The target is an anti-sigma factor antagonist from the Terrabacteria group, and the sequence may be one domain of it.

Target sequence: MEVIQSIVQNVNVVRLAGDLDGNTAPGVQAQIMTLTSPNVKMILDMSGVSFMSSAGLRMLLVMYRTIMSQSGKVVLVGLSEDIRDTMLMTGFLDFFTYLETLDDGLKTFSL

Starting nanobody, the first working design: QVQLVESGGGLVQAGGSLRLSCAASGSIFNVKAVGWYRQAPGKQRELVATIDSDGGTYYADSVKGRFTISRDNAKNTVYLQMNSLKPEDTAVYYCRHIIKQGGPIVRYWGQGTQVTVSS

Structure prediction before any mutation:
Amino acid sequence: MEVIQSIVQNVNVVRLAGDLDGNTAPGVQAQIMTLTSPNVKMILDMSGVSFMSSAGLRMLLVMYRTIMSQSGKVVLVGLSEDIRDTMLMTGFLDFFTYLETLDDGLKTFSL
Amino acid sequence: QVQLVESGGGLVQAGGSLRLSCAASGSIFNVKAVGWYRQAPGKQRELVATIDSDGGTYYADSVKGRFTISRDNAKNTVYLQMNSLKPEDTAVYYCRHIIKQGGPIVRYWGQGTQVTVSS
């Protein structure tokens, strides 16, 4: 599991690559939490995530709630069909703003 | 290659029960998730239930409380217990495995088994 951070147009772009599961989620959560701050603008690029388990989903929810509690905004991009279908079926997708591509996500923060 | 064979489908009266099985053959390890999908005539295939390697289970709202997914790792078999069946559960049921064996994740599908629930 890789976590690659960059800044694009004042947005924290965090790309995940690999499996997001019980073995990897704690490390990913720790890294993302170092990037949170009041009013953070974040895109979580999931296009490199080939699989997400229940532990991965719980980590995303914790991250989302933390960012929102600090008046931040996080957008998901690049969900695979399998991951999107699971999140939709379980109702978890209702908690997130999600878009198809990184460019779409950047437009959400555009001024 | 992995092959998946579903069994246990058939005709049942409303209110009845069926247990579907999905046996995986071939050399497999590191199964990330197993799931059941269904497709009714004229409709898109929909996810019914999944169980992942972390023990998380997910169910469609339409089947919660009636269907239970389980797996037997020793037999490489996954099950779907379907109770309180309704005519709207009539569909072809497919199992799917998500497997990582020394490379990228691969998704395998079974051939399907028909479930028909008469009113």

Every structure and every outcome here is computed by a structure prediction model, and none has been tested by experiment. Residues are numbered sequentially along each chain.

The first candidate carries Arg96Ser. The change probably impairs binding, and by a wide margin. Arg96 sits in the binder's third CDR loop, where it forms a salt bridge with Asp82 on a target helix. Serine is short and uncharged, so it cannot replace that charge pair, which is the likely reason for the loss. The candidate's predicted pose is too uncertain to show what Ser96 touches instead. Arg96 stays.

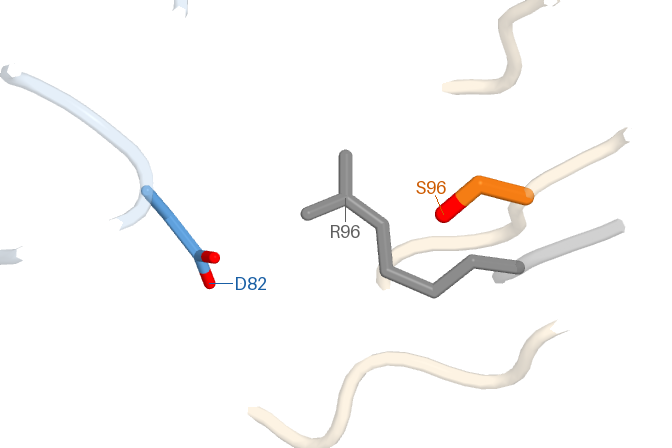
Arg96Ser, with the old side chain in gray, the new one in orange and the target's Asp82 in blue. These views use one predicted model apiece and draw its polar contacts as dashes; the text counts only contacts that most of the models share.

In the event of Asp52Lys, affinity for the target will probably decrease, again by a large amount. Asp52, in the second CDR loop, packs against the target's Ser53 and hydrogen-bonds to both the side chain and the backbone of Ser54. Lysine reverses the charge and is longer, so it probably cannot keep this arrangement. No reliable pose emerges for the candidate, and the working design is unchanged.

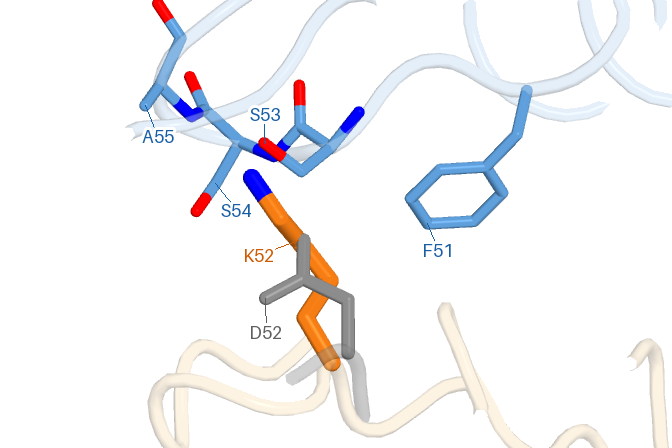
Asp52Lys, laid onto the earlier design's pose, near the target's Phe51, Ser53, Ser54 and Ala55.

The next candidate combines two changes in the second CDR loop, Asp52Thr/Gly56Gln. Their joint effect on this binder is a much lower predicted affinity. Asp52 brings the contacts with Ser53 and Ser54 already described, while Gly56 only grazes Ser54. Threonine is polar but has no charge, and that may weaken its hold on the two serines. The pair does not show how much each change contributes, and the modelled pose is too unsure to help. Both changes are dropped.

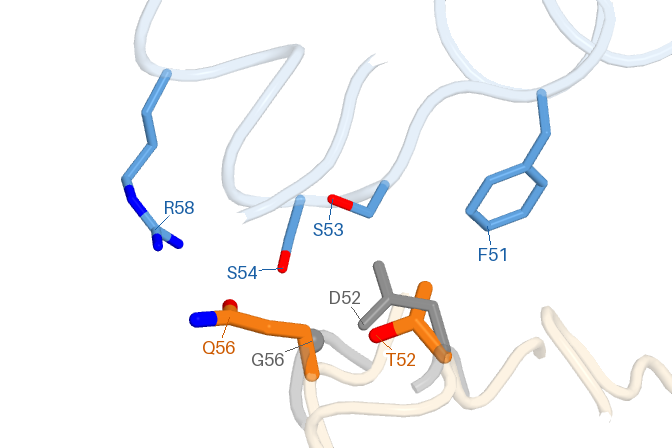
Asp52Thr/Gly56Gln, laid onto the earlier design's pose, near the target's Phe51, Ser53, Ser54 and Arg58.

Gly56Gln is then tried alone. The variant's predicted binding to the target underperforms the working design, though by less than the pair did. The contacts do not explain this, because Gly56 makes only a marginal contact with Ser54 and there is little to lose. The placement of Gln56 cannot be read with confidence either. Since the pair fares worse than this single change, Asp52Thr probably adds harm of its own. Glycine remains at 56.

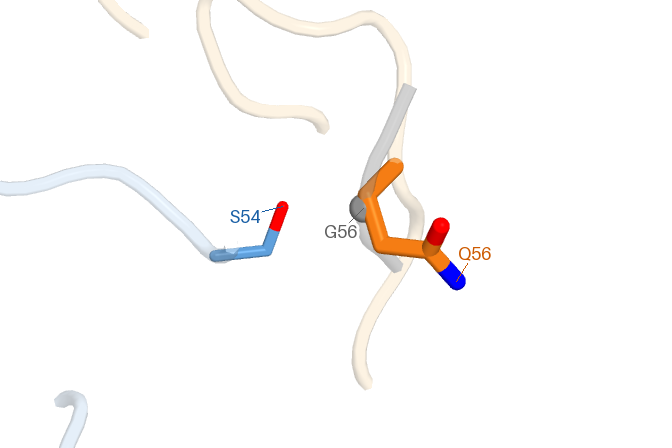
Gly56Gln, with the target's Ser54.

Arg96Pro probably impairs binding, and severely. This is a second replacement for the arginine that pairs with the target's Asp82. Proline, like serine, has no charge to offer the aspartate, and the shared loss of the salt bridge is the simplest account of both results. The model does not settle on a dependable pose, so any new contacts remain unknown. The working design keeps Arg96.

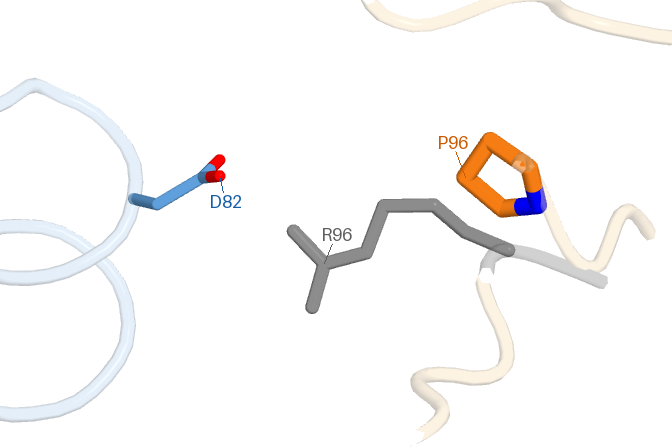
Arg96Pro, laid onto the earlier design's pose, with the target's Asp82.

In the event of Ile105Phe, affinity for the target will probably decrease, by a clear but not extreme amount. Ile105 lies in the third CDR loop and packs against Ser50 and Phe51, both in a target loop. Phenylalanine is also hydrophobic, so polarity is not the issue. Its greater bulk may be hard to fit in the same space, although the uncertain pose leaves this untested. Isoleucine is retained.

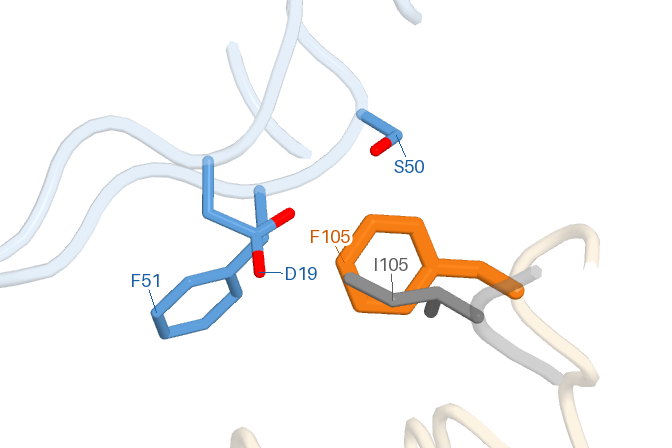
Ile105Phe, near the target's Asp19, Ser50 and Phe51.

The following candidate joins two changes in the third CDR loop, Lys100Asn/Arg107Tyr. Together they are predicted to lower this binder's affinity sharply. Lys100 forms a salt bridge with the target's Asp19. Arg107 forms one with Asp82, packs against it, and hydrogen-bonds to the backbone of Ser50. Both replacements are uncharged, so both salt bridges are forfeited, which probably accounts for much of the drop. The two losses cannot be weighed separately, and the candidate's pose is not clear enough to reveal any compensation. Neither change is adopted.

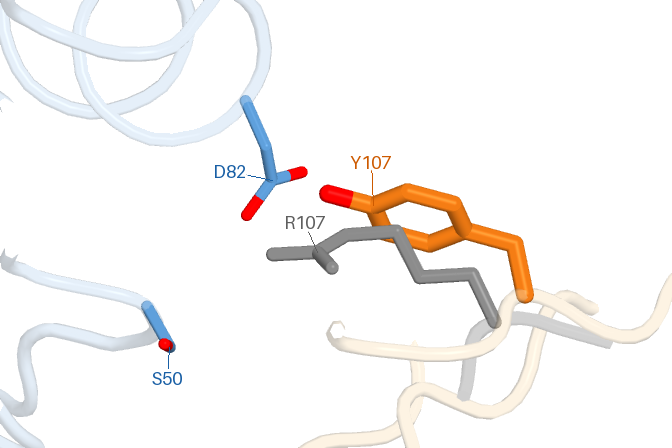
Arg107Tyr, from the candidate Lys100Asn/Arg107Tyr, with the target's Ser50 and Asp82.

The Gly56Asn/Ile105Leu variant's predicted binding to the target falls far below that of the working design. Gly56 again has only its slight contact with Ser54 to give up, while Ile105 packs against Ser50 and Phe51. Leucine is hydrophobic and similar in size to isoleucine, so the contacts offer no obvious reason for so large a loss. The blame cannot be divided between the two changes, and the pose is too doubtful to consult. Gly56 and Ile105 both stay.

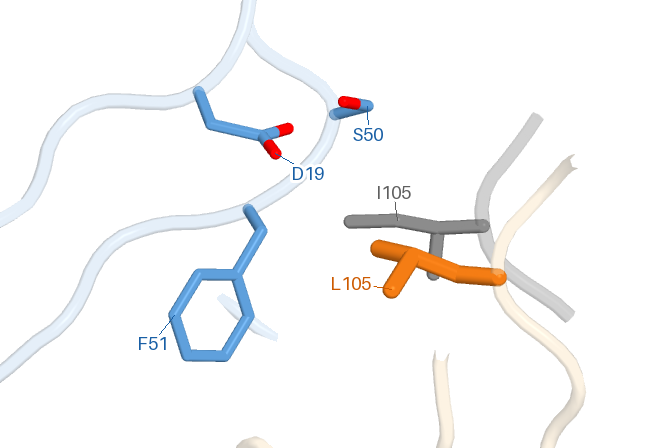
Ile105Leu, from the candidate Gly56Asn/Ile105Leu, near the target's Asp19, Ser50 and Phe51.

Ala33Ile probably impairs binding, and heavily. Ala33 is in the first CDR loop, where its small side chain packs against the target's Phe51. Isoleucine keeps the hydrophobic character but is considerably larger, and the likeliest problem is a lack of room beside the phenylalanine. That remains an inference, since the model gives no trustworthy position for Ile33. The alanine is kept.

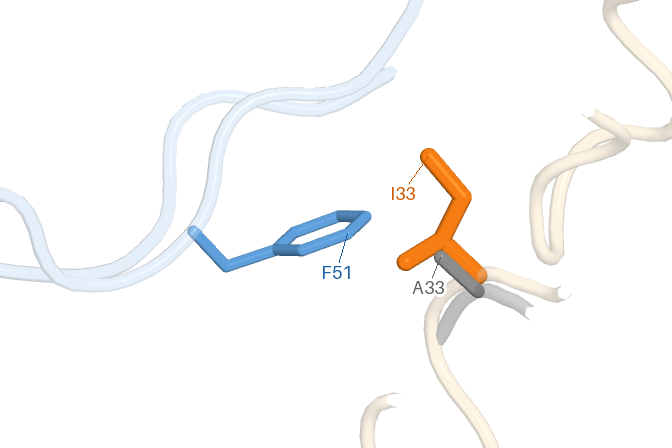
Ala33Ile, with the target's Phe51.

In the event of Asp52Asn/Tyr58Phe, affinity for the target will probably decrease by a large amount. Asp52 holds Ser53 and Ser54 as before. Tyr58, also in the second CDR loop, hydrogen-bonds to the backbone of Ser54 and packs against Ser54, Leu57, Thr86, Met89 and Thr90. Asparagine loses the negative charge, and phenylalanine loses the hydroxyl group, so either change could disturb the polar contacts around Ser54. The candidate does not separate them, and its pose is unresolved. The working design stands.

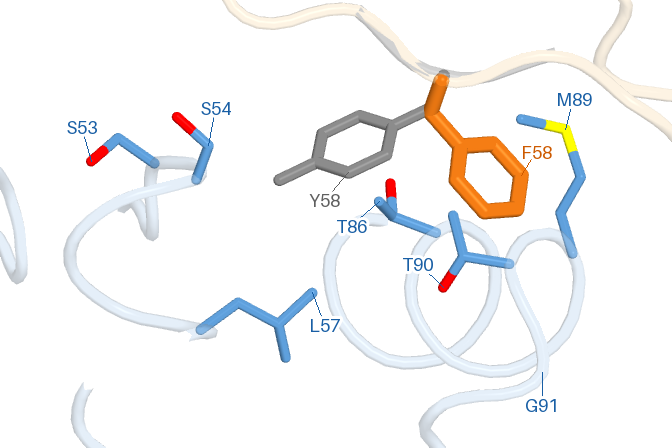
Tyr58Phe, from the candidate Asp52Asn/Tyr58Phe, laid onto the earlier design's pose, near the target's Ser53, Ser54, Leu57, Thr86, Met89, Thr90 and Gly91.

The next pair is Lys32Glu/Arg107Ser, and its effect on this binder is a much lower predicted affinity. Lys32, in the first CDR loop, forms salt bridges with the target's Asp19 and Asp21 and packs against Phe51. Arg107 contributes its contacts with Asp82 and Ser50. Glutamate would set a negative charge against two aspartates, and serine carries no charge at all, so a loss of electrostatic attraction is the probable cause. The shares of the two changes are unknown, and no firm pose is available. Both are rejected.

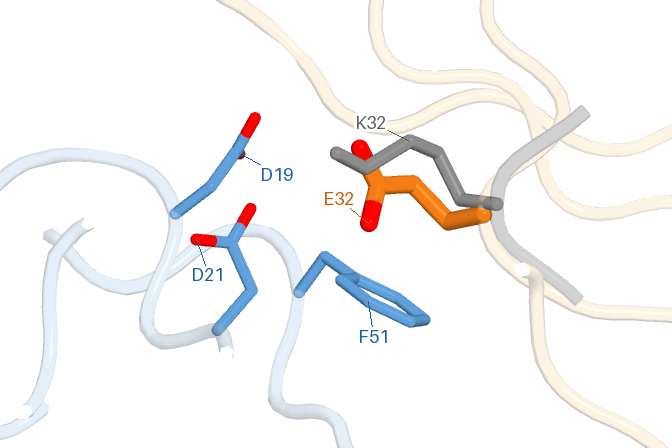
Lys32Glu, from the candidate Lys32Glu/Arg107Ser, laid onto the earlier design's pose, with the target's Asp19, Asp21 and Phe51.

The Tyr58Val/Arg107Asn variant's predicted binding to the target is far weaker than the working design's. Valine is smaller than tyrosine and cannot hydrogen-bond through its side chain, so it cannot reproduce the contact with the backbone of Ser54. Asparagine is polar but neutral, so the salt bridge from position 107 to Asp82 goes. The loss of that charge pair is a plausible reason, but the result belongs to the two changes jointly, and the pose is again unreliable. Tyr58 and Arg107 are retained.

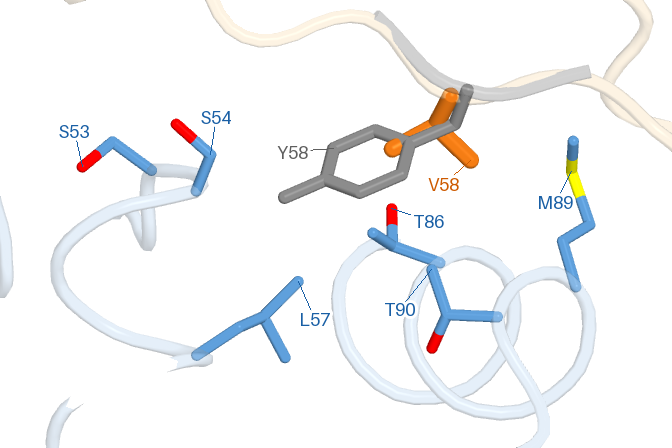
Tyr58Val, from the candidate Tyr58Val/Arg107Asn, near the target's Ser53, Ser54, Leu57, Thr86, Met89 and Thr90.

Ile98Phe probably impairs binding, by a wide margin. Ile98 belongs to the third CDR loop and packs against the target's Phe51. An added aromatic ring might seem suited to a phenylalanine neighbor, but it is bulkier than isoleucine, and crowding is the likely difficulty. The model's uncertainty about the pose prevents a direct check. Isoleucine stays at 98.

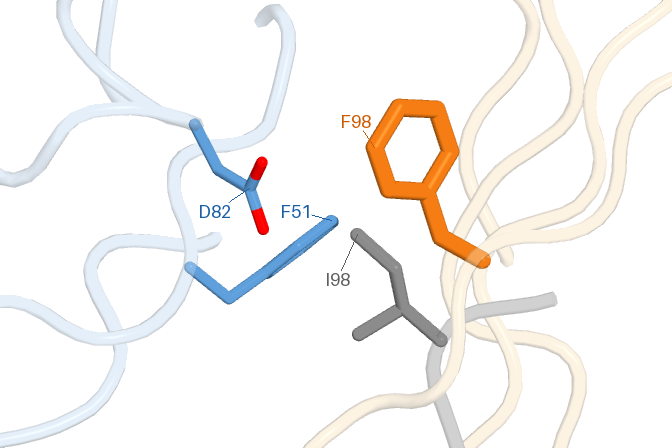
Ile98Phe, near the target's Phe51 and Asp82.

In the event of Tyr58Gln, affinity for the target will probably increase. Gln58 gives up the hydrogen bond to Ser54 and most of the packing, keeping only a contact with Thr90. Elsewhere, the binder's Tyr37, a framework residue, now hydrogen-bonds to and packs against the target's Asp85. Ile98 moves its packing from Phe51 to Asp82, and Lys32 loses its salt bridge with Asp21 but keeps the one with Asp19. The new polar contact at Asp85 may help offset what is lost, though the contacts do not fully explain the gain. Gln58 is carried forward into a new working design.

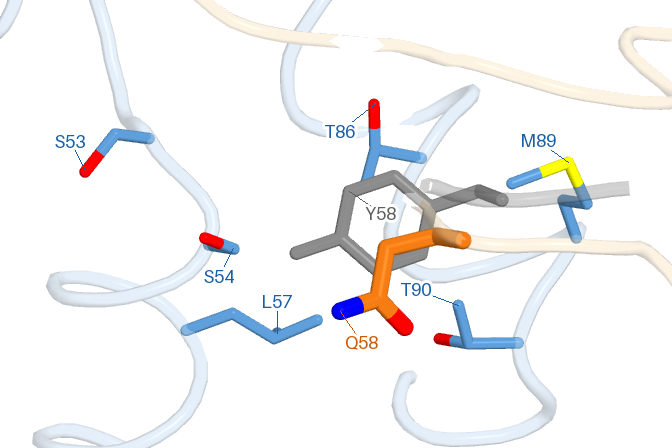
Tyr58Gln, near the target's Ser53, Ser54, Leu57, Thr86, Met89 and Thr90.

Asp54His/Ile105Tyr is built on that design, and the pair is predicted to lower its affinity greatly. Asp54, in the second CDR loop, hydrogen-bonds to the backbone of Gly22 and to Ser53, whereas His54 makes no lasting contact with the target. Tyr105 keeps the packing on Ser50 and Phe51 and adds packing and a hydrogen bond at Asp19. However, the salt bridges from Lys32 and Lys100 to Asp19 both disappear. Losing two charge pairs for one hydrogen bond is probably a poor exchange, but the pair does not show which change is responsible. Neither is kept.

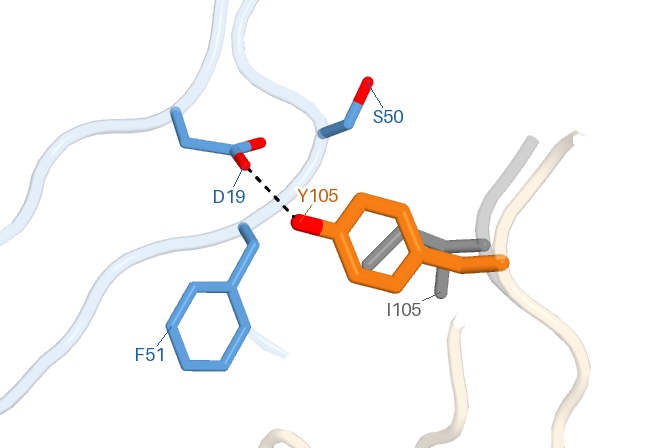
Ile105Tyr, from the candidate Asp54His/Ile105Tyr, with the target's Asp19, Ser50 and Phe51.

The Lys32Arg variant's predicted binding to the target outperforms the working design. Lys32 pairs only with Asp19 at this stage, while Arg32 forms salt bridges with both Asp19 and Asp21 and still packs against Phe51. Arginine keeps the positive charge and spreads it over a larger group, which may help it serve two aspartates at once. Asp54 also gains packing on Ser53, and Arg107 a hydrogen bond to the backbone of Ser50. Arg32 joins Gln58 in the working design.

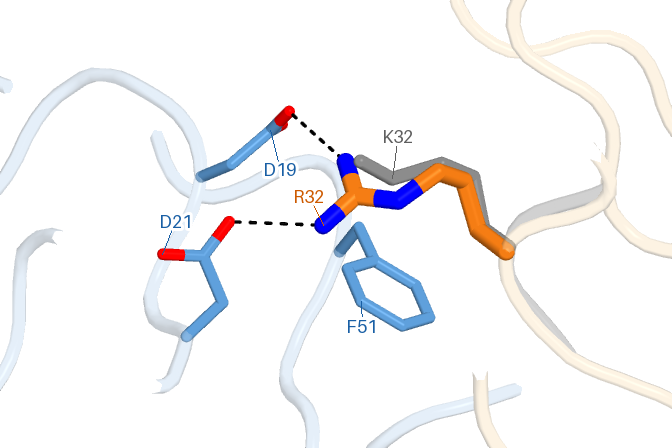
Lys32Arg, with the target's Asp19, Asp21 and Phe51.

Ile98Leu/Lys100Arg, a pair of changes in the third CDR loop, is predicted to improve binding. Leu98 packs against Asp82 just as Ile98 did. Arg100 preserves the salt bridge with Asp19 and adds a hydrogen bond to Ser50. Arginine can form more hydrogen bonds than lysine, so the extra contact is a reasonable source of the predicted gain, but no candidate tests either change alone. Both are carried forward.

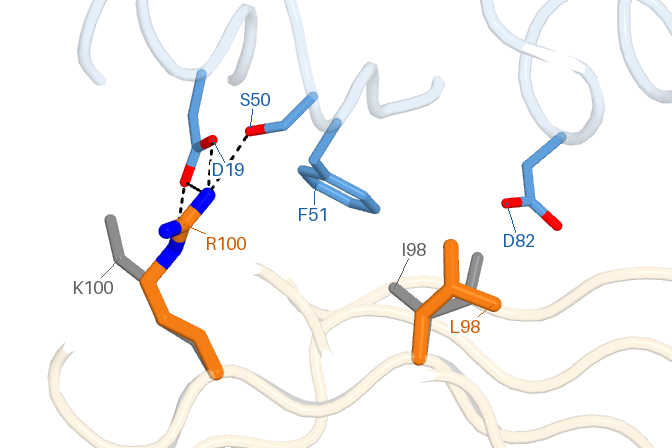
Ile98Leu/Lys100Arg, near the target's Asp19, Ser50, Phe51 and Asp82.

In the event of Asp54Ile, affinity for the target will probably decrease by a large amount. Asp54 hydrogen-bonds to the backbone of Gly22 and to Ser53, and packs against Ser53. Ile54 finds no stable partner on the target. A hydrophobic side chain cannot make those hydrogen bonds, which probably explains the loss. The damage also spreads: Ala33 no longer packs on Phe51, and Asp52 loses both its packing on Ser53 and its hydrogen bond to the backbone of Ser54. Asp54 is kept.

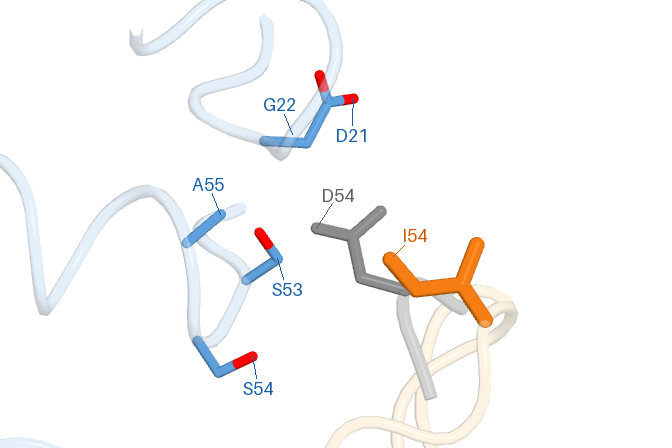
Asp54Ile, near the target's Asp21, Gly22, Ser53, Ser54 and Ala55.

The best design overall is therefore the one carrying Lys32Arg, Tyr58Gln, Ile98Leu and Lys100Arg. Its predicted binding is far better than the starting nanobody's, and its modelled interface is confident.

Final design: QVQLVESGGGLVQAGGSLRLSCAASGSIFNVRAVGWYRQAPGKQRELVATIDSDGGTQYADSVKGRFTISRDNAKNTVYLQMNSLKPEDTAVYYCRHLIRQGGPIVRYWGQGTQVTVSS

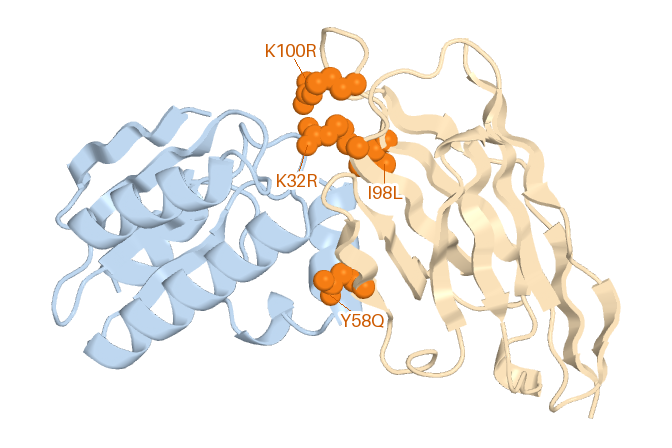
The whole final complex, with the target in pale blue, the binder in pale orange and the side chains that differ from the start as orange spheres.

The predictions favor a binder that sets positive charge against this target's aspartates. Arginine at 96 has the clearest support, since both uncharged replacements, each tried alone, cost a great deal. Arginine at 32 is favored over lysine, as it reaches both Asp19 and Asp21. Position 100 appears to need a basic residue for Asp19, and arginine at 107 appears valuable for Asp82 and Ser50, but every test at these two positions came with a second change.

Around Gly22, Ser53 and Ser54, the preference turns to acidic side chains that can hydrogen-bond. Asp52 and Asp54 fill this role, and lysine at 52 or isoleucine at 54 is heavily penalized even alone. Near Phe51, the predictions favor compact hydrophobic residues: alanine at 33 and isoleucine at 105. At 98, isoleucine and leucine both appear tolerated, though leucine was tried only alongside Lys100Arg, while phenylalanine is not. Glycine suits 56, for reasons the contacts do not reveal.

Position 58 is a caution against counting contacts. Glutamine touches less of the target than tyrosine does, yet it is predicted to bind better, while phenylalanine and valine were tried only alongside other changes. What the predictions advise against is removing or reversing the charges that face the aspartates, putting hydrophobic side chains where the serines and Gly22 need polar partners, and adding bulk beside Phe51.